The target was an ASCH domain-containing protein.

Target sequence: MNNNKIQFVSDALVQQIIEGRKTASVTTLEEVDQKEDEYNDPLVVGKYYDVYDSKLKKKATIGIVAMELCRWDSIPERLWQGETNSNADEFRSDHREYFNNPDDDFEFIAYYFGVVNQS

Starting minibinder sequence: SKEEERRELLDKMKEIKEEFLPNDKELKEKIKKYEEAETEEEIEKYIKEVLILINERLEGKHTLKIKKQLKELGKLADKVSPPAFPVNKIMP

In silico complex, binder last:
Amino acid sequence: MNNNKIQFVSDALVQQIIEGRKTASVTTLEEVDQKEDEYNDPLVVGKYYDVYDSKLKKKATIGIVAMELCRWDSIPERLWQGETNSNADEFRSDHREYFNNPDDDFEFIAYYFGVVNQS
Amino acid sequence: SKEEERRELLDKMKEIKEEFLPNDKELKEKIKKYEEAETEEEIEKYIKEVLILINERLEGKHTLKIKKQLKELGKLADKVSPPAFPVNKIMP
């Protein structure tokens, strides 16, 4: 079983990754705390992940270089810059629905990556 | 059992369609083809076609709720026909 495969929610995000503009993304505490098994491999600094588009075509490989715990009310500059946003408010606007209208103290994980190769 | 795993996958496909894509006729027909598949080759083919179609229809619309459902769908699909759905991490 190979769990080192990621799809991003839109194909525009995949293109941003390929072009080196998107260098960050987010996940939940549950995703990183889940037990590794045959079907689950938590995101880990130093591992490589194949990136797929909505047609399940591999488009790139990324390597995770850092991760950090974040609060909804304290969006790091590195995070919204890596998400191609202009400020923290734009980041929150783009992610509010994804996180189901989080409260100010909602915690999540930011992870940072670079493109290793493009397919 | 393999029959039970196939039924669980079918039920999850229908659940996702009903909740997120209730009016998608093409998806309905693909799920029906999976349900009616008789050979291992047909089962594998239609699982992939259903997963690809769901994935295409939900492009740009994913939320944590959808992500969780697609993760479970992928796990169930892999039990029936590994590797059926290669991604179980859908990120914003």
């Amino acid at each position: 079983m190979n769990n080192n495969k990621i799809q991003f929610v839109s194909d525009a995000l995949v293109q941003q990754i390929i072009e080196g503009r998107k260098t960050a993304s987010v996940t939940t505490l549950e995703e990183v705390d889940q037990k590794e098994d045959e079907y689950n491999d938590p995101l880990v600094v130093g591992k490589y992940y194949d990136v797929y588009d909505s047609k399940l075509k591999k488009k790139a490989t990324i390597g995770i270089v850092a991760m950090e715990l974040c609060r909804w009310d304290s969006i790091p500059e590195r995070l919204w810059q890596g998400e191609t946003n202009s400020n923290a408010d734009e980041f929150r606007s783009d992610h509010r629905e994804y996180f189901n209208n989080p409260d100010d103290d909602f915690e999540f994980i930011a992870y940072y990556f670079g493109v290793v190769n493009q397919s | 059992s393999k029959e039970e795993e196939r039924r669980e996958l079918l039920d999850k496909m229908k659940e996702i369609k009903e909740e997120f894509l209730p009016n998608d006729k093409e998806l309905k027909e693909k799920i029906k083809k999976y349900e009616e598949a008789e050979t291992e080759e047909e089962i594998e083919k239609y699982i992939k076609e259903v997963l690809i179609l769901i994935n295409e229809r939900l492009e740009g619309k994913h939320t944590l709720k959808i992500k969780k459902q697609l993760k479970e769908l992928g796990k169930l699909a892999d039990k029936v026909s590994p590797p059926a759905f290669p991604v179980n991490k859908i990120m914003p």

All structures and binding effects described here were computed, and none was measured experimentally.

The first variant was E59K/L64V. The binder's loop residue Glu59 lay against target Ser10, Asp11 and Ser54 and hydrogen-bonded to the Asp11 backbone, while Leu64 in helix 4 touched target Thr28, Tyr98 and Phe99. Computed binding went down sharply. No reliable complex was predicted, and the two changes could not be told apart.

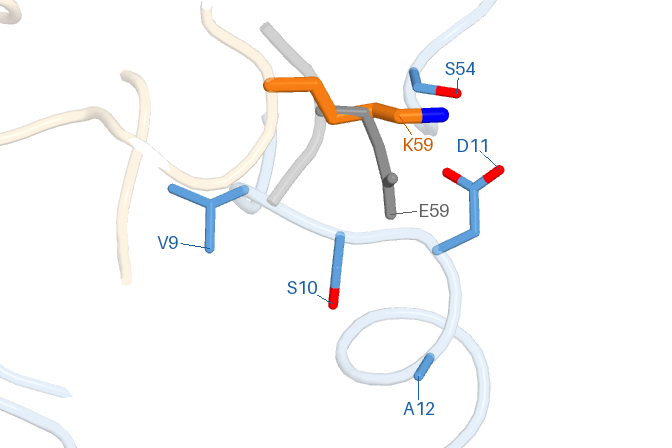
E59K near target Ser10, Asp11 and Ser54, with the old side chain gray, the new one orange and target residues blue. Here and below, any dashes link polar atoms that lie close in one sampled model; only those that persist from model to model count as bonds in the text.

K79R changed a helix 4 lysine that only grazed target Tyr39. It was predicted to be tolerated, with no gain, and was not kept. The arginine found no lasting partner, and binder Lys71 lost a hydrogen bond to target Asn40, suggesting that neither contact mattered much in this pose.

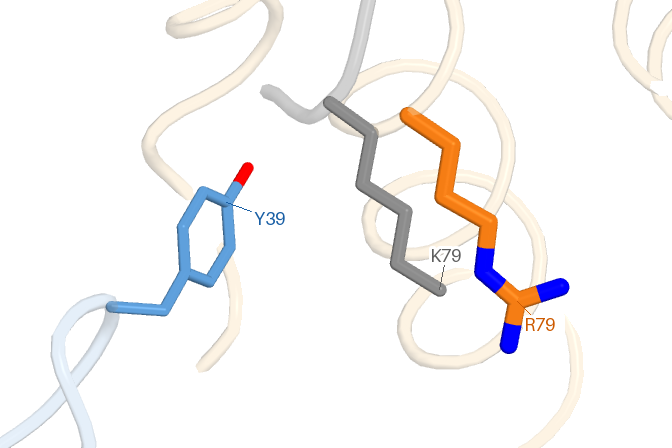
K79R beside target Tyr39.

E59R/P86F replaced the glutamate next to target Asp11 and a tail proline resting on target Leu56. The variant ranked far lower than the starting design. It had no dependable pose, so there were no new contacts to explain the drop.

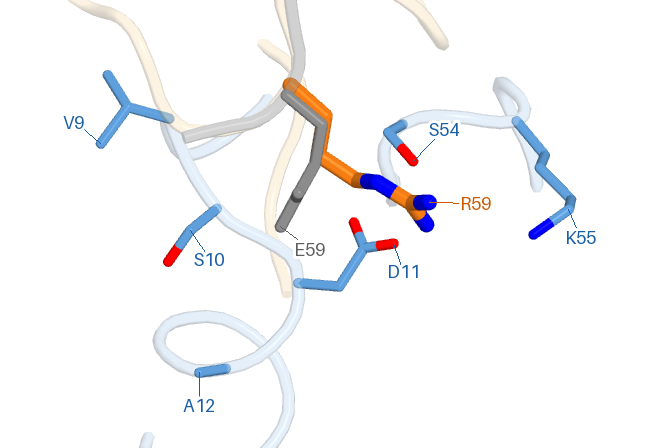
E59R, laid onto the earlier design's pose, near target Ser10, Asp11 and Ser54.

K61W/P86Q altered a loop lysine that brushed target Val9, along with the same proline on target Leu56. Predicted affinity decreased greatly, and the binder could not be placed with confidence. Losing the rigid proline may have loosened the tail, although the bulky tryptophan could equally have been responsible.

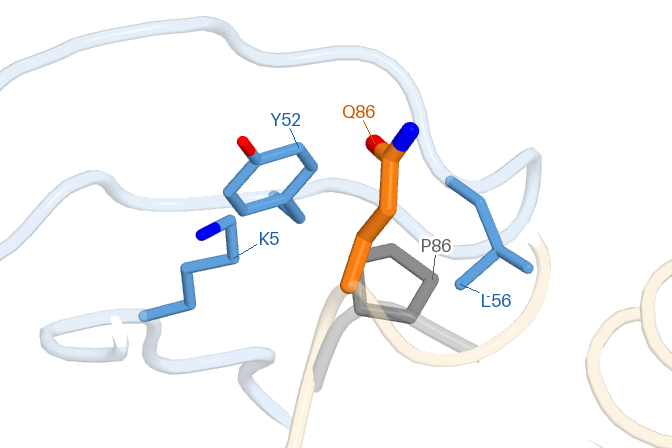
P86Q among target Lys5, Tyr52 and Leu56.

In E59M/V87S, the glutamate at target Ser10 and Asp11 was exchanged together with a tail valine that contacted target Lys5, Gln7 and Tyr52. The pair was computed to be strongly unfavorable, again without a settled pose. Removing either the carboxylate or the valine's nonpolar surface could have caused this.

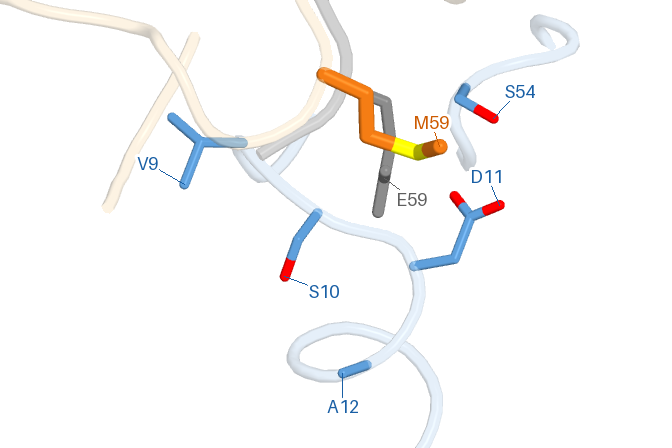
E59M near target Ser10, Asp11 and Ser54.

K89P/M91Q changed two tail residues whose backbones paired with the target around Gln7. Both touched target Ile6 and Leu43, and Met91 also reached target Phe8, Thr27 and Tyr111. This was predicted to be severely damaging, and no credible complex emerged. Proline lacks the backbone NH used in strand pairing, and glutamine is polar for such a hydrophobic site, so both were plausible causes.

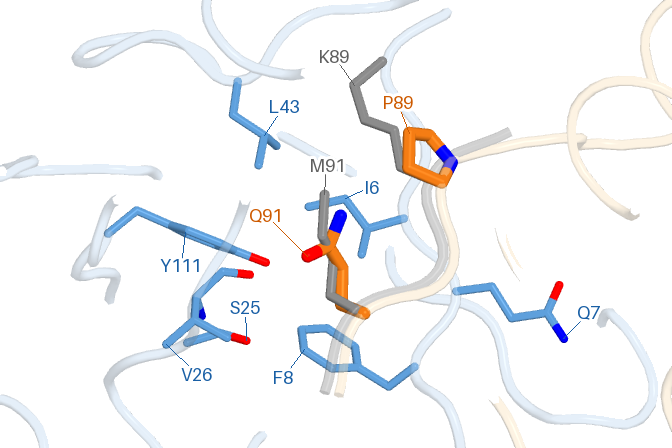
K89P and M91Q with target Ile6, Gln7, Phe8, Leu43 and Tyr111.

E59K was then made alone, replacing the glutamate that bonded to the backbone of target Asp11 despite lying near its negative charge. Computed binding went down steeply, with no trustworthy pose. This change was therefore enough to upset the starting design. Since the arginine and methionine variants fared similarly, the glutamate's local fit probably outweighed the apparent charge repulsion.

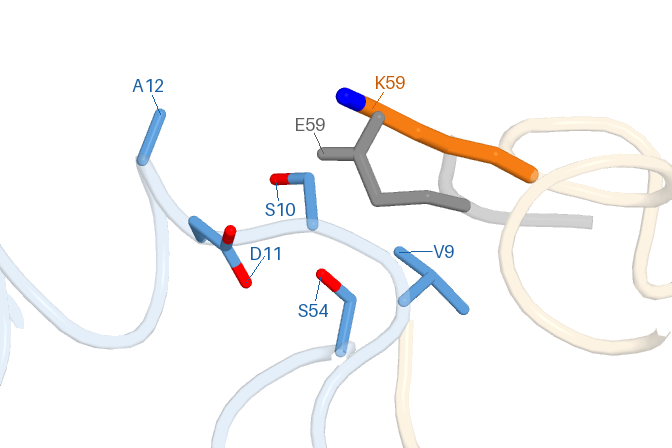
E59K alongside target Val9, Ser10, Asp11, Ala12 and Ser54.

K89I/I90S changed the binder's short strand. Lys89 had contacted target Ile6, Gln7, Asp41 and Leu43, while Ile90 lay on target Gln7 and Val9 and made a backbone hydrogen bond to target Tyr98. Predicted affinity increased greatly, and this became the working design.

The pose shifted. Ile89 now rested on target Gln7, while Ser90 paired with the backbone of target Gln7 and Val9, touched Phe8, and hydrogen-bonded to Ser25 and Tyr111. The strand had apparently slipped by one residue, with Ser90 taking over the backbone role of binder Met91 and placing a small hydroxyl among polar partners. Binder Glu59 also gave up its bond to target Asp11. Neither change was tested alone, so the credit belonged to the pair.

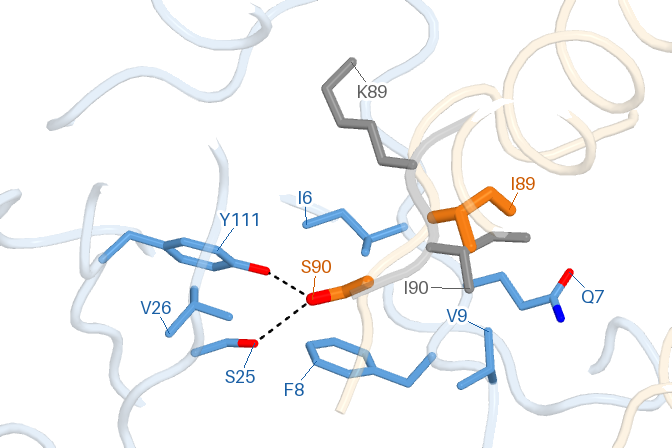
K89I and I90S with target Gln7, Phe8, Val9, Ser25 and Tyr111.

H62W/N88Y followed. The loop's His62 touched target Val9, and the strand's Asn88 now paired with the backbone of target Lys5 and Gln7, lay against Ile6 and bonded to the Asp41 backbone. The variant ranked about level with the working design and was set aside. Trp62 kept its contact, but Tyr88 only skimmed target Gln7 and neighboring tail contacts disappeared. The contacts did not explain why this cost so little.

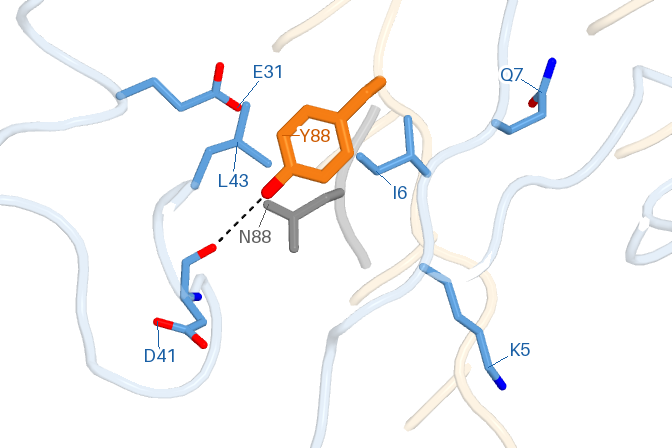
N88Y, with the old binder laid onto the new pose, near target Lys5, Ile6, Gln7 and Asp41.

P92F replaced the binder's C-terminal proline, which sat against target His95 and Tyr98 and bonded through its backbone to target Lys22. The change was predicted to be advantageous and was carried forward. Phe92 kept those contacts, added packing against target Val26 and Asp94, and gained a backbone hydrogen bond to target Ser25. The larger ring probably filled this partly aromatic pocket more fully, while a freer backbone may have helped the terminus settle.

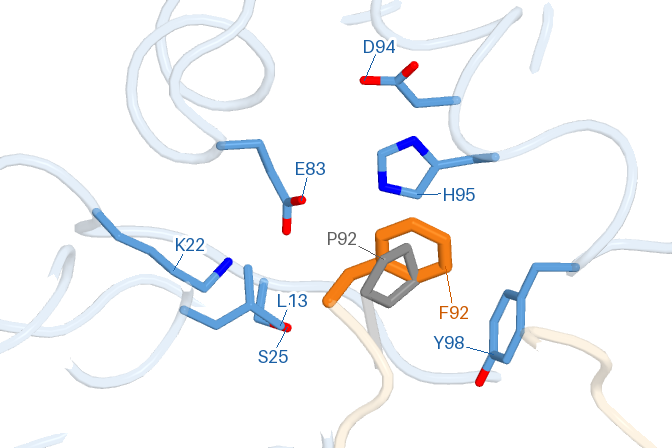
P92F among target Lys22, Ser25, Asp94, His95 and Tyr98.

K67A/V87L changed a helix 4 lysine that formed a salt bridge with target Glu31 and a hydrogen bond with Tyr98, plus a tail valine touching target Met1 and Asn3. Computed binding went down. Ala67 hardly reached target Tyr98, whereas Leu87 picked up target Tyr39 and Asp41. The lost salt bridge was a likely cost, though it was not isolated.

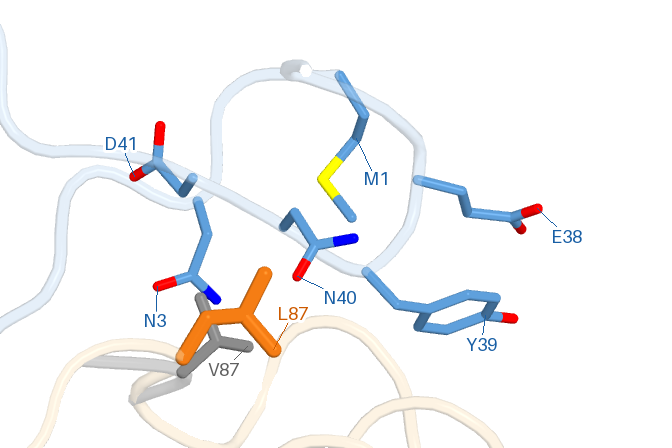
V87L near target Met1, Asn3, Tyr39 and Asp41.

L70V/K79L involved two helix 4 residues, Leu70 at the fringe of target Val9 and Lys79 against target Tyr39. The variant ranked far lower. Val70 made no stable contact and Leu79 stayed on the tyrosine, while binder Asp78 and Val87 lost hydrogen bonds to target Asn3. The local differences seemed too small for such a drop, which may have reflected altered packing of the helix and tail.

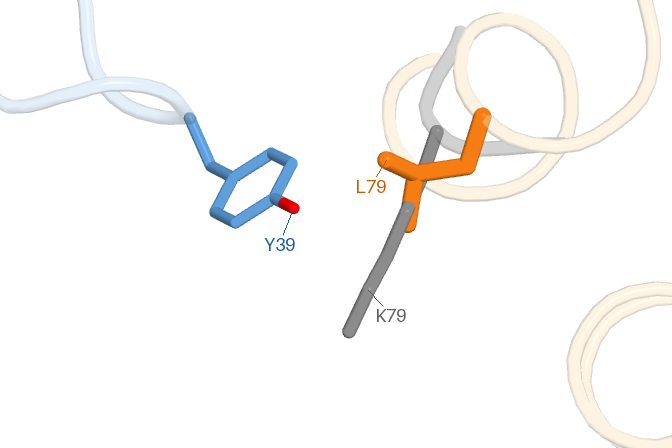
K79L next to target Tyr39.

In L64Y/K75E, also on helix 4, the original leucine contacted target Thr28, Tyr98 and Phe99, and the lysine touched target Tyr39 and bonded to Asn40. The combination was computed to be unfavorable. Tyr64 lost target Phe99 and the leucine's backbone hydrogen bond with Tyr98, and Glu75 lost the bond to target Asn40. The ring may have fitted poorly, or the new negative charge may have been unwelcome beside an acidic target loop.

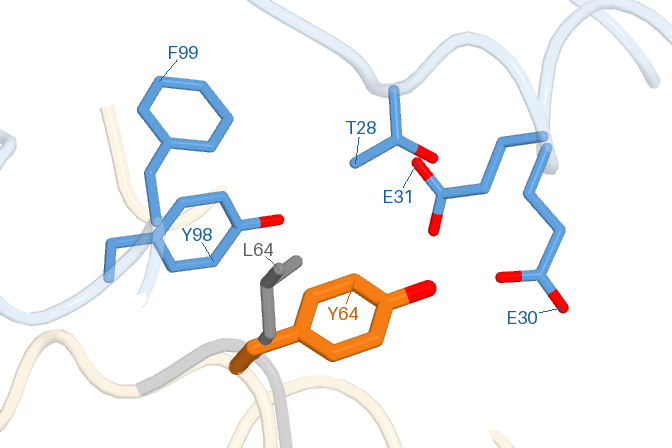
L64Y with target Thr28, Tyr98 and Phe99.

N55L replaced a helix 3 asparagine that hydrogen-bonded to target Gln7 and the Ser54 backbone. Predicted affinity decreased sharply. Leu55 made only glancing contact with target Gln7, Val9 and Ser54, and binder Leu51 came away from target Leu56. The likely problem was giving up the hydrogen bonds without gaining snug packing in return.

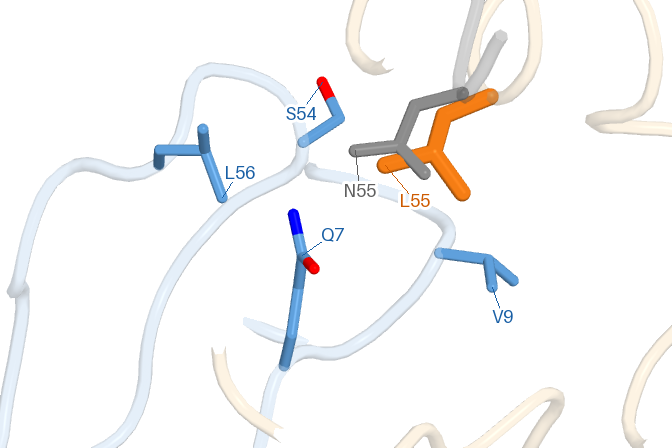
N55L near target Gln7, Val9, Ser54 and Leu56.

P83G/A84K changed the loop after helix 4, where the Pro83 backbone bonded to target Lys5 and Ala84 had no regular partner. Computed binding went up, making this the working design. Gly83 only brushed target Lys5, and Lys84 made no persistent contact. Elsewhere, binder Lys75 gained a salt bridge with target Asp37, Lys71 bonded to the target's Asn40 backbone, and Pro86 returned to target Leu56. The benefit was probably indirect, through a more flexible loop or added positive charge.

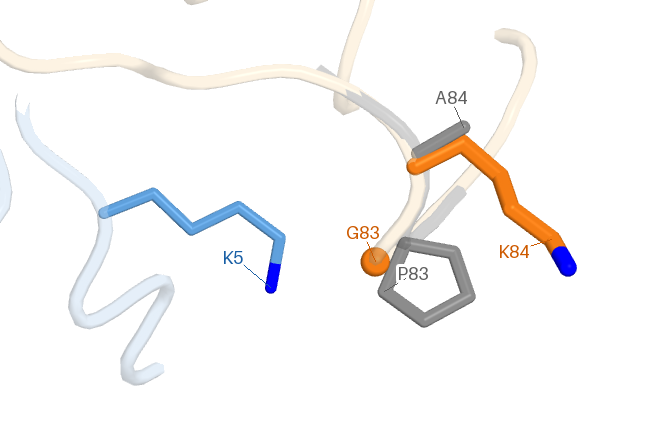
P83G and A84K beside target Lys5.

N55M/K71R exchanged the asparagine bonded to target Gln7 and Ser54 and a helix 4 lysine that engaged target Glu31 and Asn40. It was predicted to be tolerated but no better, and was not adopted. Met55 nestled against target Val9 and Ser54, perhaps compensating for the lost hydrogen bonds as leucine had not. Arg71 traded the salt bridge with target Glu31 for packing and further hydrogen bonding to Asn40.

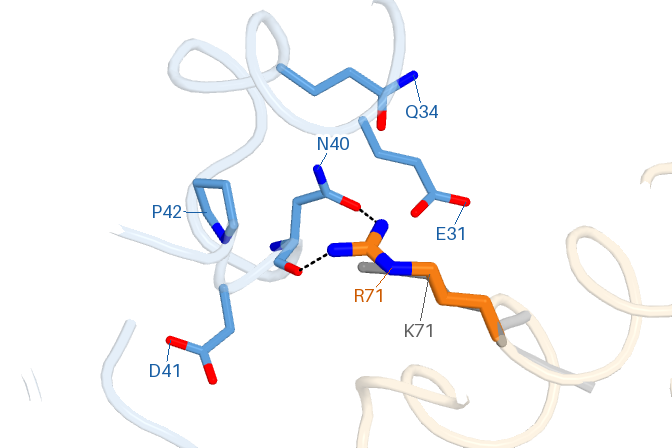
K71R among target Glu31, Gln34 and Asn40.

L64R/F85L changed the leucine on target Thr28 and Tyr98 and a loop phenylalanine on target Leu56. This variant ranked lower. Arg64 formed a salt bridge with target Glu30 but lost Thr28 and the backbone bond with Tyr98, while Leu85 no longer reached target Leu56. The new charge pair apparently did not repay the combined losses.

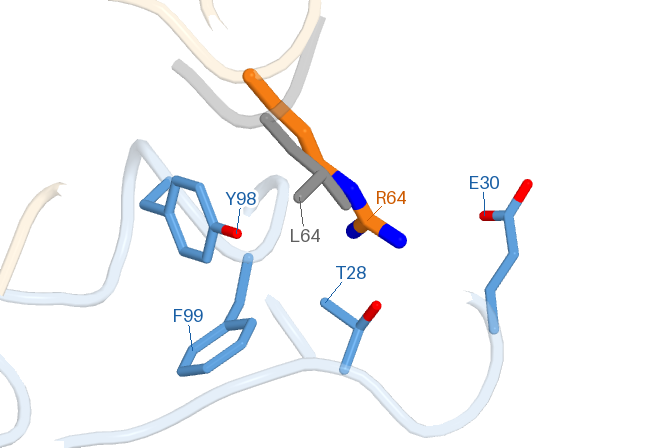
L64R near target Thr28, Glu30 and Tyr98.

N55I/E72D replaced the asparagine at target Gln7 and Ser54 and a helix 4 glutamate with no consistent target contact. Predicted affinity was essentially unchanged, so the working design stayed. Asp72 remained unengaged, and Ile55 lay against target Val9 and Ser54 as methionine had, again suggesting that packing could stand in for the polar contacts.

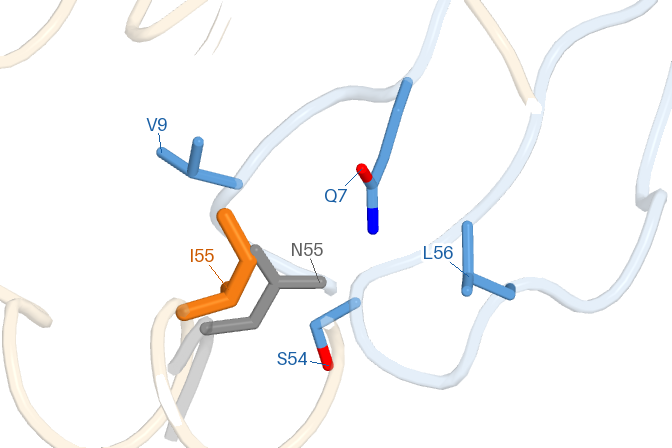
N55I with target Gln7, Val9 and Ser54.

The best design overall carried P83G/A84K/K89I/I90S/P92F. It ranked far higher than the start and had a confidently predicted interface.

Final sequence: SKEEERRELLDKMKEIKEEFLPNDKELKEKIKKYEEAETEEEIEKYIKEVLILINERLEGKHTLKIKKQLKELGKLADKVSPGKFPVNISMF

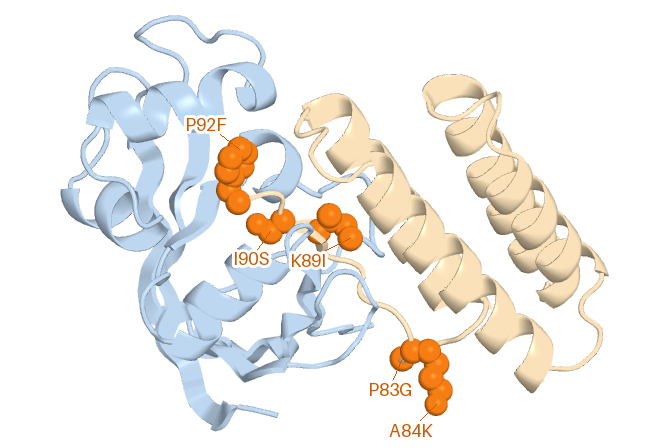
The final complex, with the target pale blue, the binder pale orange and side chains that differ from the start as orange spheres.

Taken together, the predictions favored a binder tail that paired with the target's backbone from Lys5 to Val9. Binder Asn88, Ile89 and Ser90 formed that strand, with the small serine hydroxyl reaching target Ser25, although a variant with tyrosine at 88 was tolerated. An aromatic residue at binder position 92 suited the pocket lined by target Val26, Asp94, His95 and Tyr98, and the Gly83/Lys84 pair helped in the loop leading to the tail. On helix 4, the favored arrangement kept Leu64 against target Thr28 and Tyr98, with lysines at 67, 68, 71 and 75 facing target Glu30, Glu31 and Asp37. Binder position 55 appeared to need either asparagine's hydrogen bonds or a side chain that packed against target Val9 and Ser54.

The clearest changes to avoid were leucine at binder position 55 and, in the starting pose, lysine at 59. Variants that replaced binder Leu64 or Pro86, removed the positive charge at 67 or 75, or carried K89P/M91Q or L70V/K79L were also predicted to bind less well, but that evidence came only from paired changes.